# Designing a minibinder for a putative Vibrio glucosamine-6-phosphate deaminase

The target is a putative glucosamine-6-phosphate deaminase from Vibrio.

Target sequence: MNITHLKTHQDVSTYVARQLTAQVQLNPACRIILASGGTPSDAYQIAAEQLLYTDTSRVTIIKLDEWVGLPEGNGSSCEYQLQREVIRPWGIEPHHYLSLDGSATPIEDEAKRVRERLADMPSPSLCILGLGLNGHIGFLEPSHSLPHRTSVVELHPMSKKHPMVNNQYDVEFGITIGVGDIMECDKVILVVTGKHKQQILSKLLDSDITTLLPASLLKLHPNVEIVADDEALLSD

Starting binder: SFNRTDRIINRLAALTEEQRRELAEMMGVTLEEYDAEYELLVYLYDHGAKDAIKSSDEFLRLSEEFLDRINQ

Computed backbone of the complex, before any changes:
């Protein structure tokens, strides 16, 4: 794993945005897997500014994961974020966006559809991931086994019946790109910022490869870059 | 956007155990309940769950009030 150590969250976001726009400039028909979440959000918005006059009509965006069963148009969905930060501002053509529809019924048919679409396309050139406090990537939670391909997964117990979540949502499942799909990308960027990530990032760097720390599987990939700020990398 | 939530999460990560205990007491919860709510907030933030984060508005408000008192 290669580590790019930058000073601030803003520096990390600027760097990741440049990696994204350089990929588009190098290959205008590239295929990119994107995580949602707060960590990469600024990078996507910076990239949108840098792509304002770039022809993105042949760029493919692949959604990493989605909550199953959120109300349509819900602002907590991964879809809501990616539409506002990437699909619309980057000028991505709707038919070049491989989404995961969390409201599809039956949800297993949606997982099958996406598995088949990924099998029929060339490997994506880039994947952007965040790092969870327990070492999860996407909805790949610590487990004795992880899905190889796009699958419906049970969410971590923290996300289900917690009193705060239960007041608004009862979400039990996610749909996610599999470990094999991530490993087939030409490059993976793991974005890690903030003091709250320091302990899990330190654990990841010292860890053996185990499904009980899902991000540790990235150590098997030949081209992984961790992009992190001072707060995530430096001990007090 | 996520900027307020990110700032609060990061500032809370710097609290000592004594300060977390004080914040939990201000909220009327145990330290264990406080820590569980903090972890859930980070989980929701990491997945971009904005509407779910809004249901945490009381936690965010009290946290920000406390942080401002201690100049964190």
């Amino acid at each position: 794993m290669n580590i790019t150590h930058l000073k601030t969250h803003q520096d990390v976001s600027t760097y990741v945005a440049r990696q994204l726009t350089a990929q588009v400039q190098l290959n205008p028909a590239c295929r990119i897997i994107l995580a949602s979440g707060g960590t990469p959000s600024d990078a996507y918005q910076i990239a949108a500014e840098q792509l304002l006059y770039t022809d993105t009509s042949r760029v493919t965006i692949i959604k990493l994961d989605e909550w199953v069963g959120l109300p349509e148009g819900n602002g907590s969905s991964c879809e809501y974020q990616l539409q506002r930060e990437v699909i619309r501002p980057w000028g991505i053509e709707p038919h070049h966006y491989l989404s995961l529809d969390g409201s599809a019924t039956p949800i297993e048919d949606e997982a099958k559809r996406v598995r088949e679409r990924l099998a029929d396309m060339p490997s994506p050139s880039l994947c952007i991931l965040g790092l969870g406090l327990n070492g999860h990537i996407g909805f790949l939670e610590p487990s004795h086994s992880l899905p190889h391909r796009t699958s419906v997964v049970e969410l971590h117990p923290m996300s289900k019946k917690h009193p705060m979540v239960n007041n608004q949502y009862d979400v039990e499942f996610g749909i996610t790109i599999g470990v094999g799909d991530i490993m087939e990308c030409d490059k993976v960027i793991l974005v890690v910022t903030g003091k709250h990530k320091q302990q899990i990032l330190s654990k990841l760097l010292d860890s053996d490869i185990t499904t009980l720390l899902p991000a540790s599987l990235l150590k098997l990939h030949p081209n992984v870059e961790i992009v992190a700020d001072d707060e995530a990398l430096l001990s007090d | 956007s996520f900027n307020r939530t990110d700032r609060i999460i990061n500032r809370l990560a710097a609290l000592t155990e004594e300060q977390r205990r004080e914040l939990a007491e201000m909220m009327g919860v145990t330290l264990e309940e406080y820590d569980a709510e903090y972890e859930l907030l980070v989980y929701l933030y990491d997945h971009g769950a904005k509407d779910a984060i809004k249901s945490s508005d009381e936690f965010l408000r009290l946290s920000e009030e406390f942080l401002d008192r201690i100049n964190q």

All structures and effects on binding described here are computed predictions, not laboratory measurements.

## 1. Y43->P/A52->R

The starting binder is our first reference. Its Y43, in helix 3, rests against target W67, H136 and S159, while the backbone of A52, in helix 4, hydrogen-bonds to target S76.

Predicted binding with Y43->P/A52->R worsens sharply, and the binder cannot be placed reliably. Proline removes an aromatic ring and interrupts helical hydrogen bonding, making it the likelier culprit, although the mutations are not tested separately.

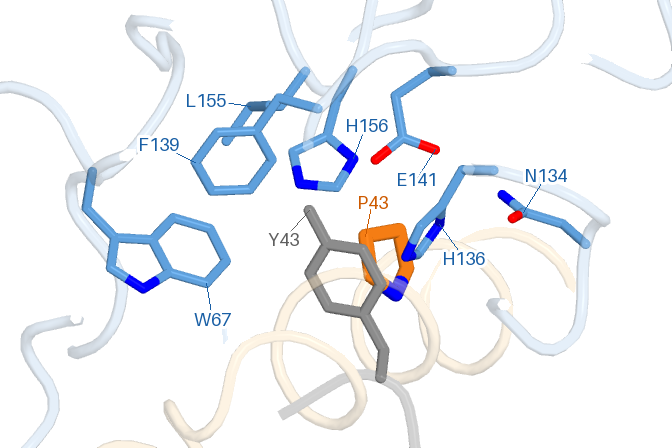
Y43->P near target W67, H136 and F139, with the old side chain gray, the new one orange and target residues blue. Dashes in these pictures mark polar contacts in a single prediction; a bond that most other predictions lack is treated as absent in the text.

## 2. N10->E

Binder N10, in helix 1, hydrogen-bonds to target E231 and the backbone of target K195.

In this binder, N10->E reduces predicted binding, and no dependable complex emerges. Glutamate lacks the amide hydrogen-bond donor of asparagine, and its negative charge probably repels target E231.

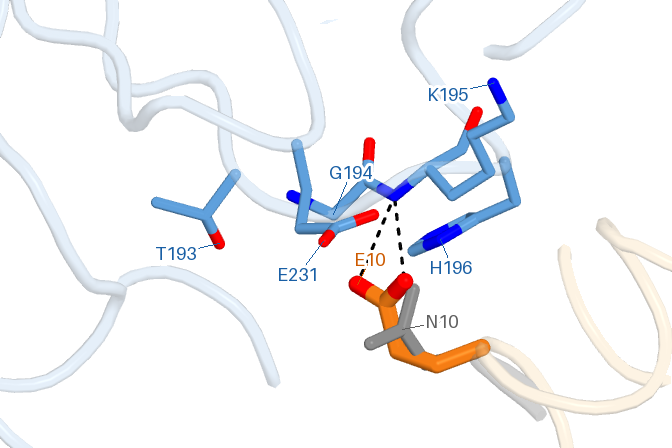
N10->E beside target K195, H196 and E231.

## 3. G48->Y/D51->E

Binder G48, in a loop, only grazes the target around G37, S76 and Q81. D51, in helix 4, hydrogen-bonds to the backbone of target G75 and, through its own backbone, to target S76.

For G48->Y/D51->E, the model expects binding to fall. Y48 meets target G37 and Q81, and E51 keeps the S76 bond but loses G75. Binder F2 also loses target S41 and Q81, and binder Y45 loses a hydrogen bond to target G38. The bulky tyrosine may crowd its neighbors, though either mutation could contribute.

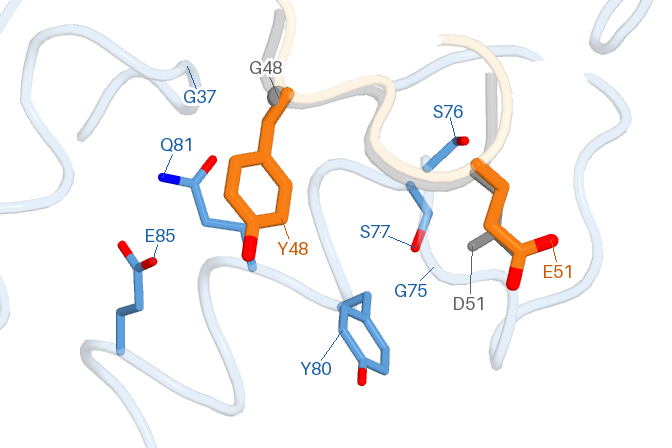
G48->Y/D51->E with target G37, G75, S76 and Q81.

## 4. Y38->W/E39->P/L44->M

All three positions lie in binder helix 3. Y38 brushes target H196, E39 lies against target M158, and L44 has no consistent target contact.

The Y38->W/E39->P/L44->M variant is predicted to be a much worse binder than the reference. Its placement is too uncertain to assign contacts. Proline plausibly distorts this central interface helix, but the other mutations may share the blame.

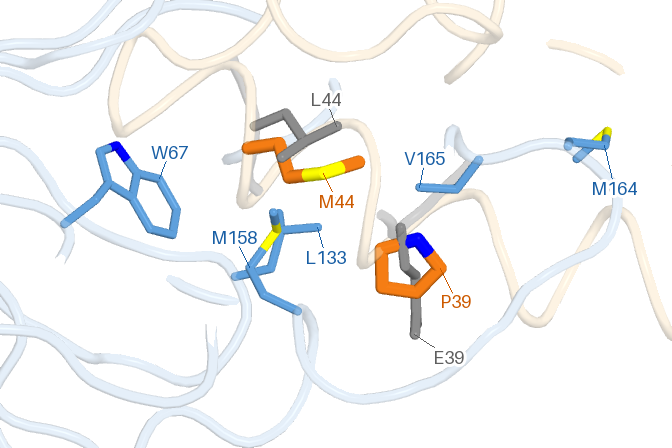
L44->M and E39->P near target W67, L133 and M158.

## 5. L40->A/V42->T/A52->Q

In binder helix 3, L40 touches target M158 and H162, and V42 touches target L133 and H196. Binder A52 makes its backbone bond to target S76.

The binder bearing L40->A/V42->T/A52->Q is expected to stick less well than the reference. A40 loses target M158 and T42 loses target H196, while Q52 adds contacts with target S76 and M164. Hydrogen bonds shift elsewhere too, with binder H47 trading target H136 for the G138 backbone. Lost nonpolar packing along helix 3 may outweigh the gains.

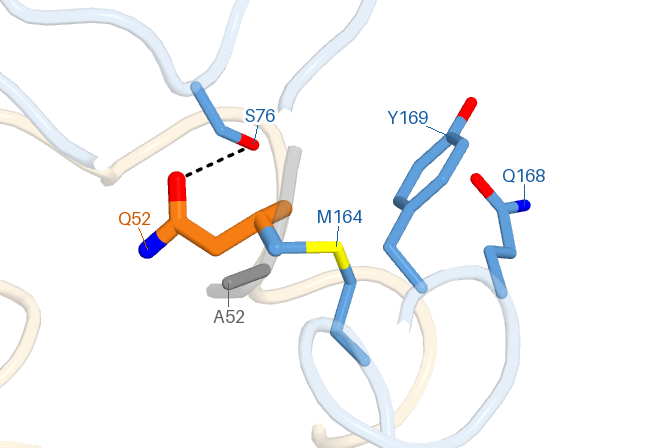
A52->Q with target S76, M164 and Y169.

## 6. Y45->T/H47->M/D51->L

In binder helix 3, Y45 hydrogen-bonds to target G38, while H47 nestles against target W67 and F139 and bonds to S36 and H136. Binder D51 holds the target loop at G75 and S76.

Modelled binding with Y45->T/H47->M/D51->L worsens greatly, leaving no credible bound arrangement. Removing aromatic rings and hydrogen-bonding groups together probably dismantles too much of the interface, though individual costs remain unknown.

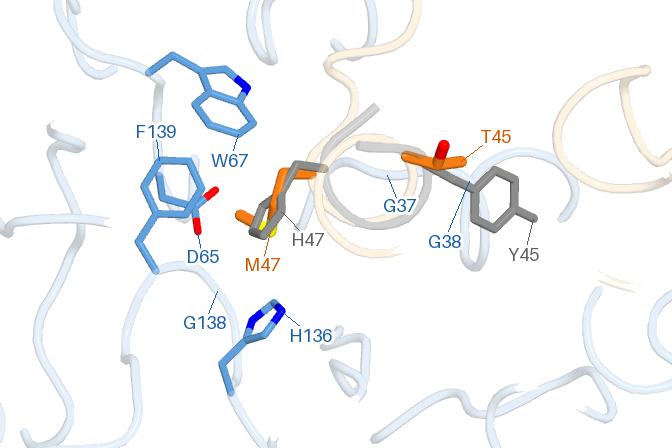
H47->M and Y45->T among target G38, W67, H136 and F139.

## 7. F2->N

Binder F2, at the start of helix 1, lies against target G38, S41 and Q81.

In this binder, F2->N alone severely reduces predicted binding, and the docking becomes uncertain. Serine and glutamine are polar, yet this patch appears to favor a broad ring over a small amide, perhaps because the ring covers backbone and side-chain carbon atoms.

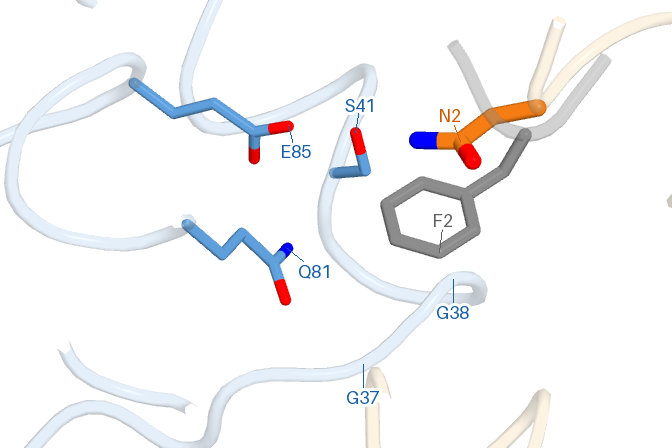
F2->N, with the variant laid onto the earlier design's pose, near target G38, S41 and Q81.

## 8. L40->H

Binder L40, in helix 3, contacts M158 and H162 in a target loop.

For L40->H, the model expects binding to rise, and this variant becomes the reference. H40 sits against target S159, H162 and V165. Binder E37 also gains target M164, and binder N10 gains target G194. The flat, polar ring may suit this partly polar loop better than leucine does.

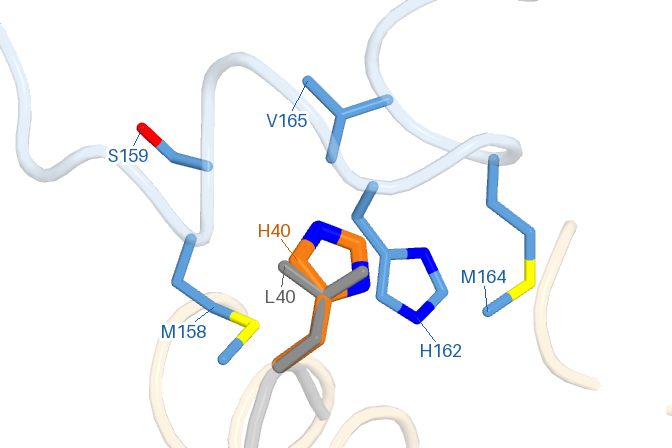
L40->H beside target M158, S159, H162 and V165.

## 9. E37->L/H40->Q/V42->A

Along binder helix 3, E37 touches target H162 and M164, H40 touches target S159, H162 and V165, and V42 touches target L133 and H196.

The E37->L/H40->Q/V42->A variant is computed to be a worse binder than the reference. L37 adds target V165, Q40 hydrogen-bonds to the target backbone at M158 and K160, and A42 loses target H196. New hydrogen bonds do not guarantee improvement: losing the histidine ring or the bulk of valine may cost more.

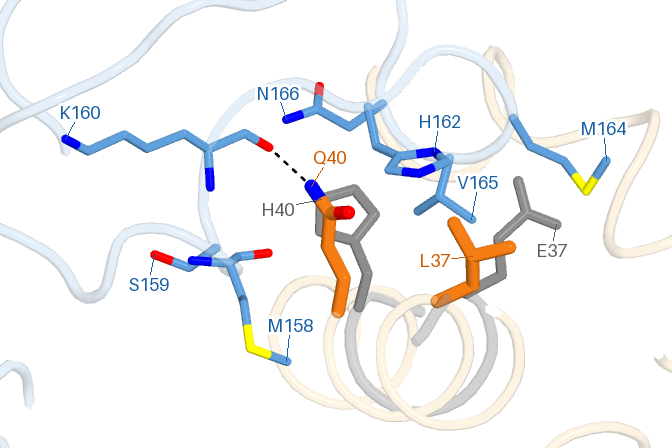
H40->Q and E37->L with target M158, K160, M164 and V165.

## 10. Y43->W

Binder Y43 projects from helix 3 toward target W67, H136 and S159.

The binder bearing Y43->W is predicted to stick less well than the reference. W43 keeps target W67 and S159 but exchanges H136 for M158. Aromatic character alone seems insufficient, and the larger indole probably fits less well beside target H136.

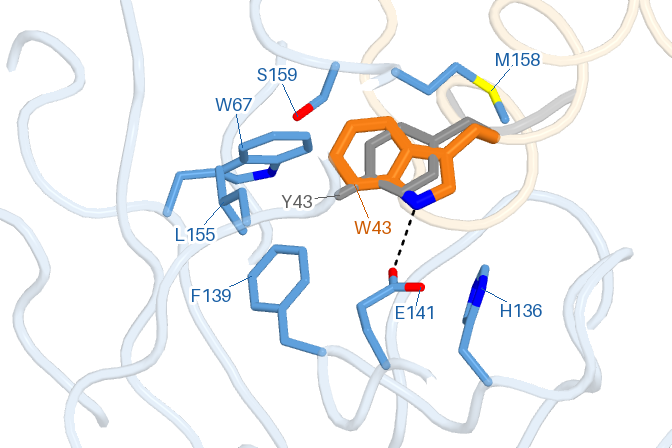
Y43->W among target W67, H136, M158 and S159.

## 11. F2->R/Y38->M

Binder F2 covers target G38, S41 and Q81, while binder Y38 only skims target H196.

Predicted binding with F2->R/Y38->M worsens drastically. R2 lies at a different patch, touching target H9 and forming a salt bridge with E231, and M38 makes no lasting contact. Binder Y45 and D51 lose hydrogen bonds to the target backbone. Together with F2->N, this suggests that the phenyl ring is hard to replace, although Y38->M may contribute.

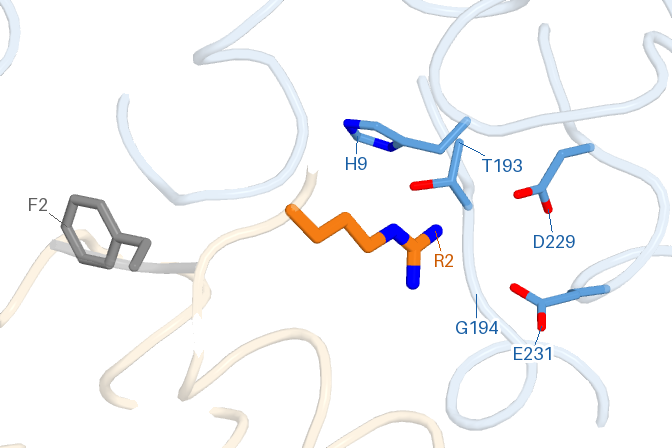
F2->R, with the old binder laid onto the new pose, near target H9 and E231.

## 12. V29->I/E37->L

Binder V29 sits in a loop without a regular target partner. E37, in helix 3, lies against target H162 and M164.

In this binder, V29->I/E37->L boosts predicted binding, and both mutations join H40 in the reference. I29 still has no persistent contact, while L37 reaches target H162, M164 and V165. Leucine plausibly suits this largely nonpolar patch better than glutamate, though I29 could help indirectly. Variant 9 also carries L37, so its loss more likely arises at position 40 or 42.

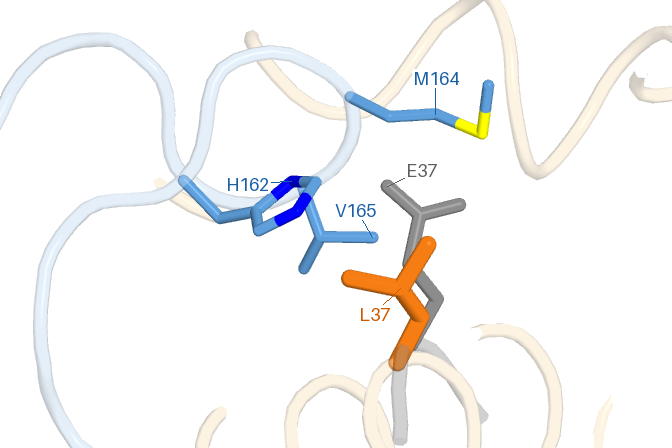
E37->L against target H162, M164 and V165.

## 13. I9->M/A13->Q

In binder helix 1, I9 touches target H196, and A13 touches target K195 and H196.

For I9->M/A13->Q, the model expects binding to fall steeply. Both residues keep their partners, and binder N10 even gains a hydrogen bond to target H196. The contacts do not explain the loss; longer, more flexible side chains may simply be costly to accommodate here.

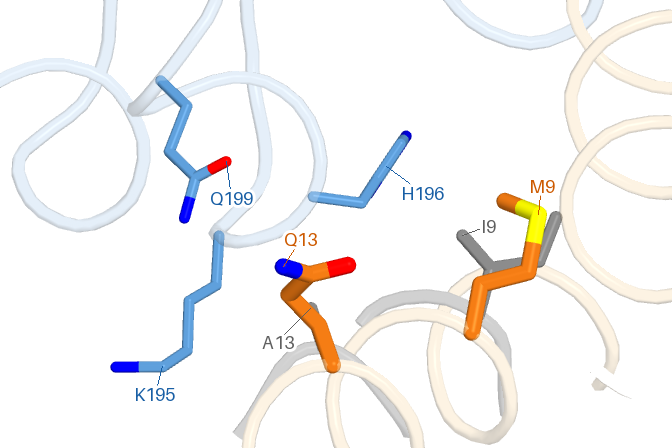
A13->Q and I9->M near target K195, H196 and Q199.

## 14. D6->N/A36->E/K50->E

These binder residues are only marginally engaged: D6 in helix 1 grazes target H196, A36 in helix 3 has no stable contact, and K50 in helix 4 brushes target G75 and S76.

The D6->N/A36->E/K50->E variant is predicted to be a better binder than the reference, and replaces it. E50 forms a salt bridge with target R84 and a backbone-to-backbone hydrogen bond with target G75. N6 lightly touches target H9 and H196, as E36 does target K160. Binder Y43, L44 and Y45 also gain packing. Charge reversal near the target arginine is the most apparent explanation, but no variant isolates it.

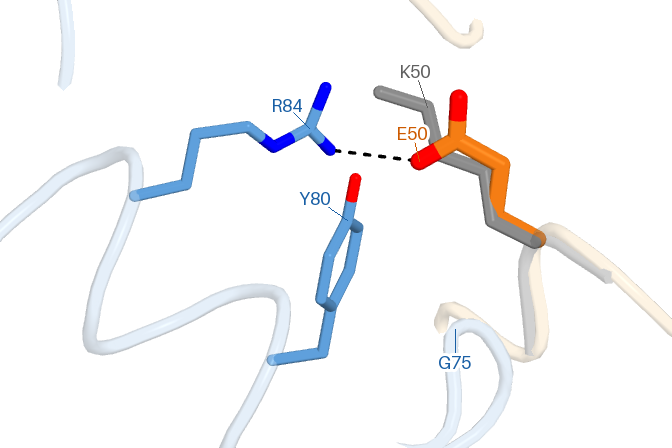
K50->E with target G75, Y80 and R84.

## 15. I29->P/D46->L/H47->F

In the current reference, binder loop residue I29 touches target H162. In helix 3, D46 forms a salt bridge with target K197, and H47 lies among target W67, H136 and F139, hydrogen-bonding to H136 and S36.

The binder bearing I29->P/D46->L/H47->F is expected to stick far less well than the reference, and its position on the target is unresolved. Leucine cannot form the salt bridge, phenylalanine cannot make histidine's side-chain hydrogen bond, and proline may reshape the loop. Any of these could contribute.

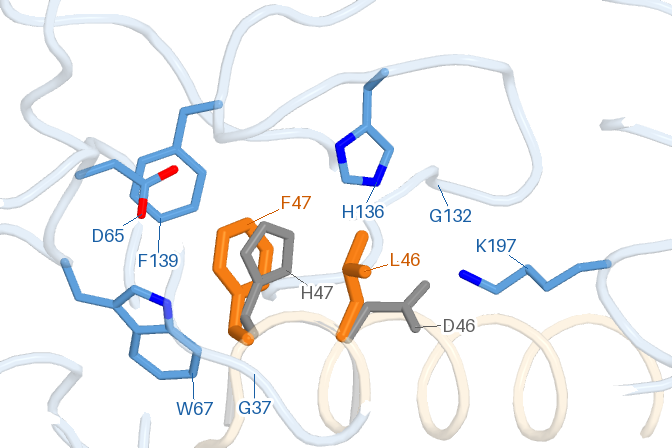
H47->F and D46->L near target W67, H136, F139 and K197.

## 16. L62->F

Binder L62, in helix 4, rests on target M164.

Predicted binding with L62->F roughly holds, and the reference keeps leucine. F62 still touches target M164, while binder H40, Y43 and L44 lose contacts with target H156 or M158. The site appears to accept either hydrophobic side chain without rewarding extra size.

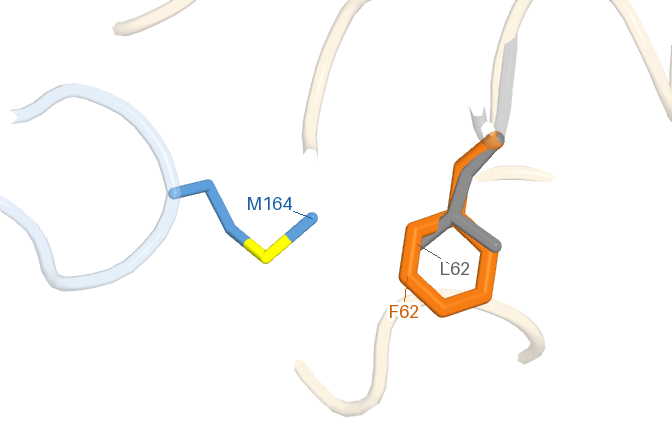
L62->F beside target M164.

## 17. A52->M

Binder A52, in helix 4, bonds through its backbone to target S76 and now also touches target Y169.

In this binder, A52->M leaves predicted binding about the same and is not carried forward. M52 retains those contacts and adds packing against target W67, L70, S76 and N166. Elsewhere, binder H40 and Y43 gain packing, but N10, L44 and S55 lose interactions. The gains and losses may cancel.

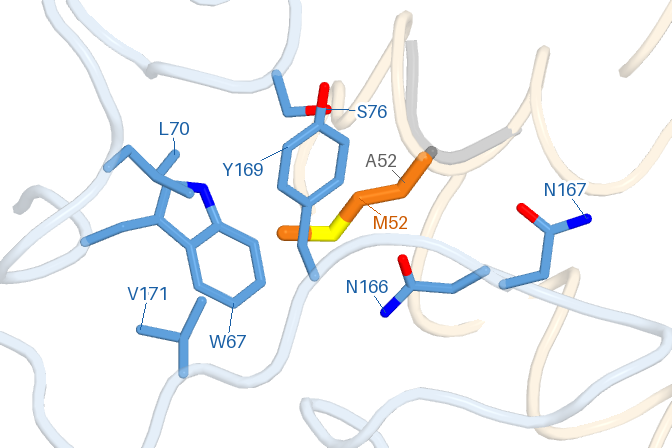
A52->M among target W67, L70, S76, N166 and Y169.

## What this target wants from a binder

The best design is variant 14, which carries D6->N/V29->I/A36->E/E37->L/L40->H/K50->E. It is predicted to bind far better than the start, with a confidently modelled interface.

Final binder: SFNRTNRIINRLAALTEEQRRELAEMMGITLEEYDELYEHLVYLYDHGAEDAIKSSDEFLRLSEEFLDRINQ

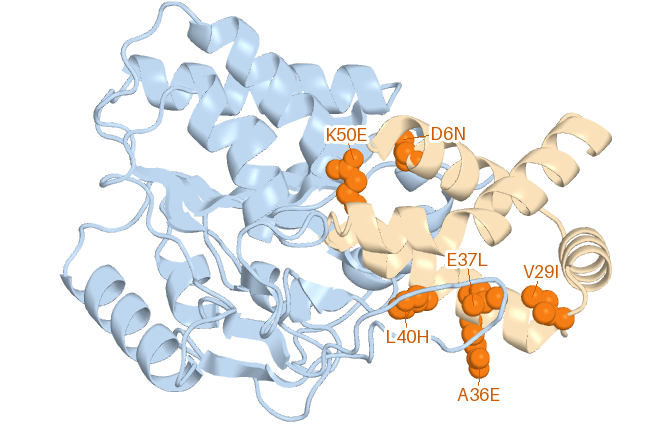
The final complex, with the target pale blue, the binder pale orange and side chains that differ from the start as orange spheres.

The predictions favor an interface built around binder helix 3. Y43 and H47 set polar aromatic rings against target W67 and H136, Y45 bonds to target G38, V42 supplies nonpolar bulk at target L133 and H196, and acidic D46 pairs with target K197. Of these, only Y43 is tested alone. Along the target loop from M158 to V165, histidine is favored at binder position 40, and probably leucine at 37.

In helix 1, the predictions favor a phenyl ring at position 2, a neutral amide at 10 beside target E231, and the compact I9 and A13 pair. In helix 4, they favor acidic E50 near target R84, with D51 and the backbone of residue 52 holding target G75 and S76. Extra hydrophobic bulk at binder positions 52 and 62 is tolerated without clear benefit.

The predictions argue against proline in helix 3, tryptophan at 43, and trading polar anchors for nonpolar side chains. They also caution against judging a mutation by its new contacts without checking what the rest of the binder gives up.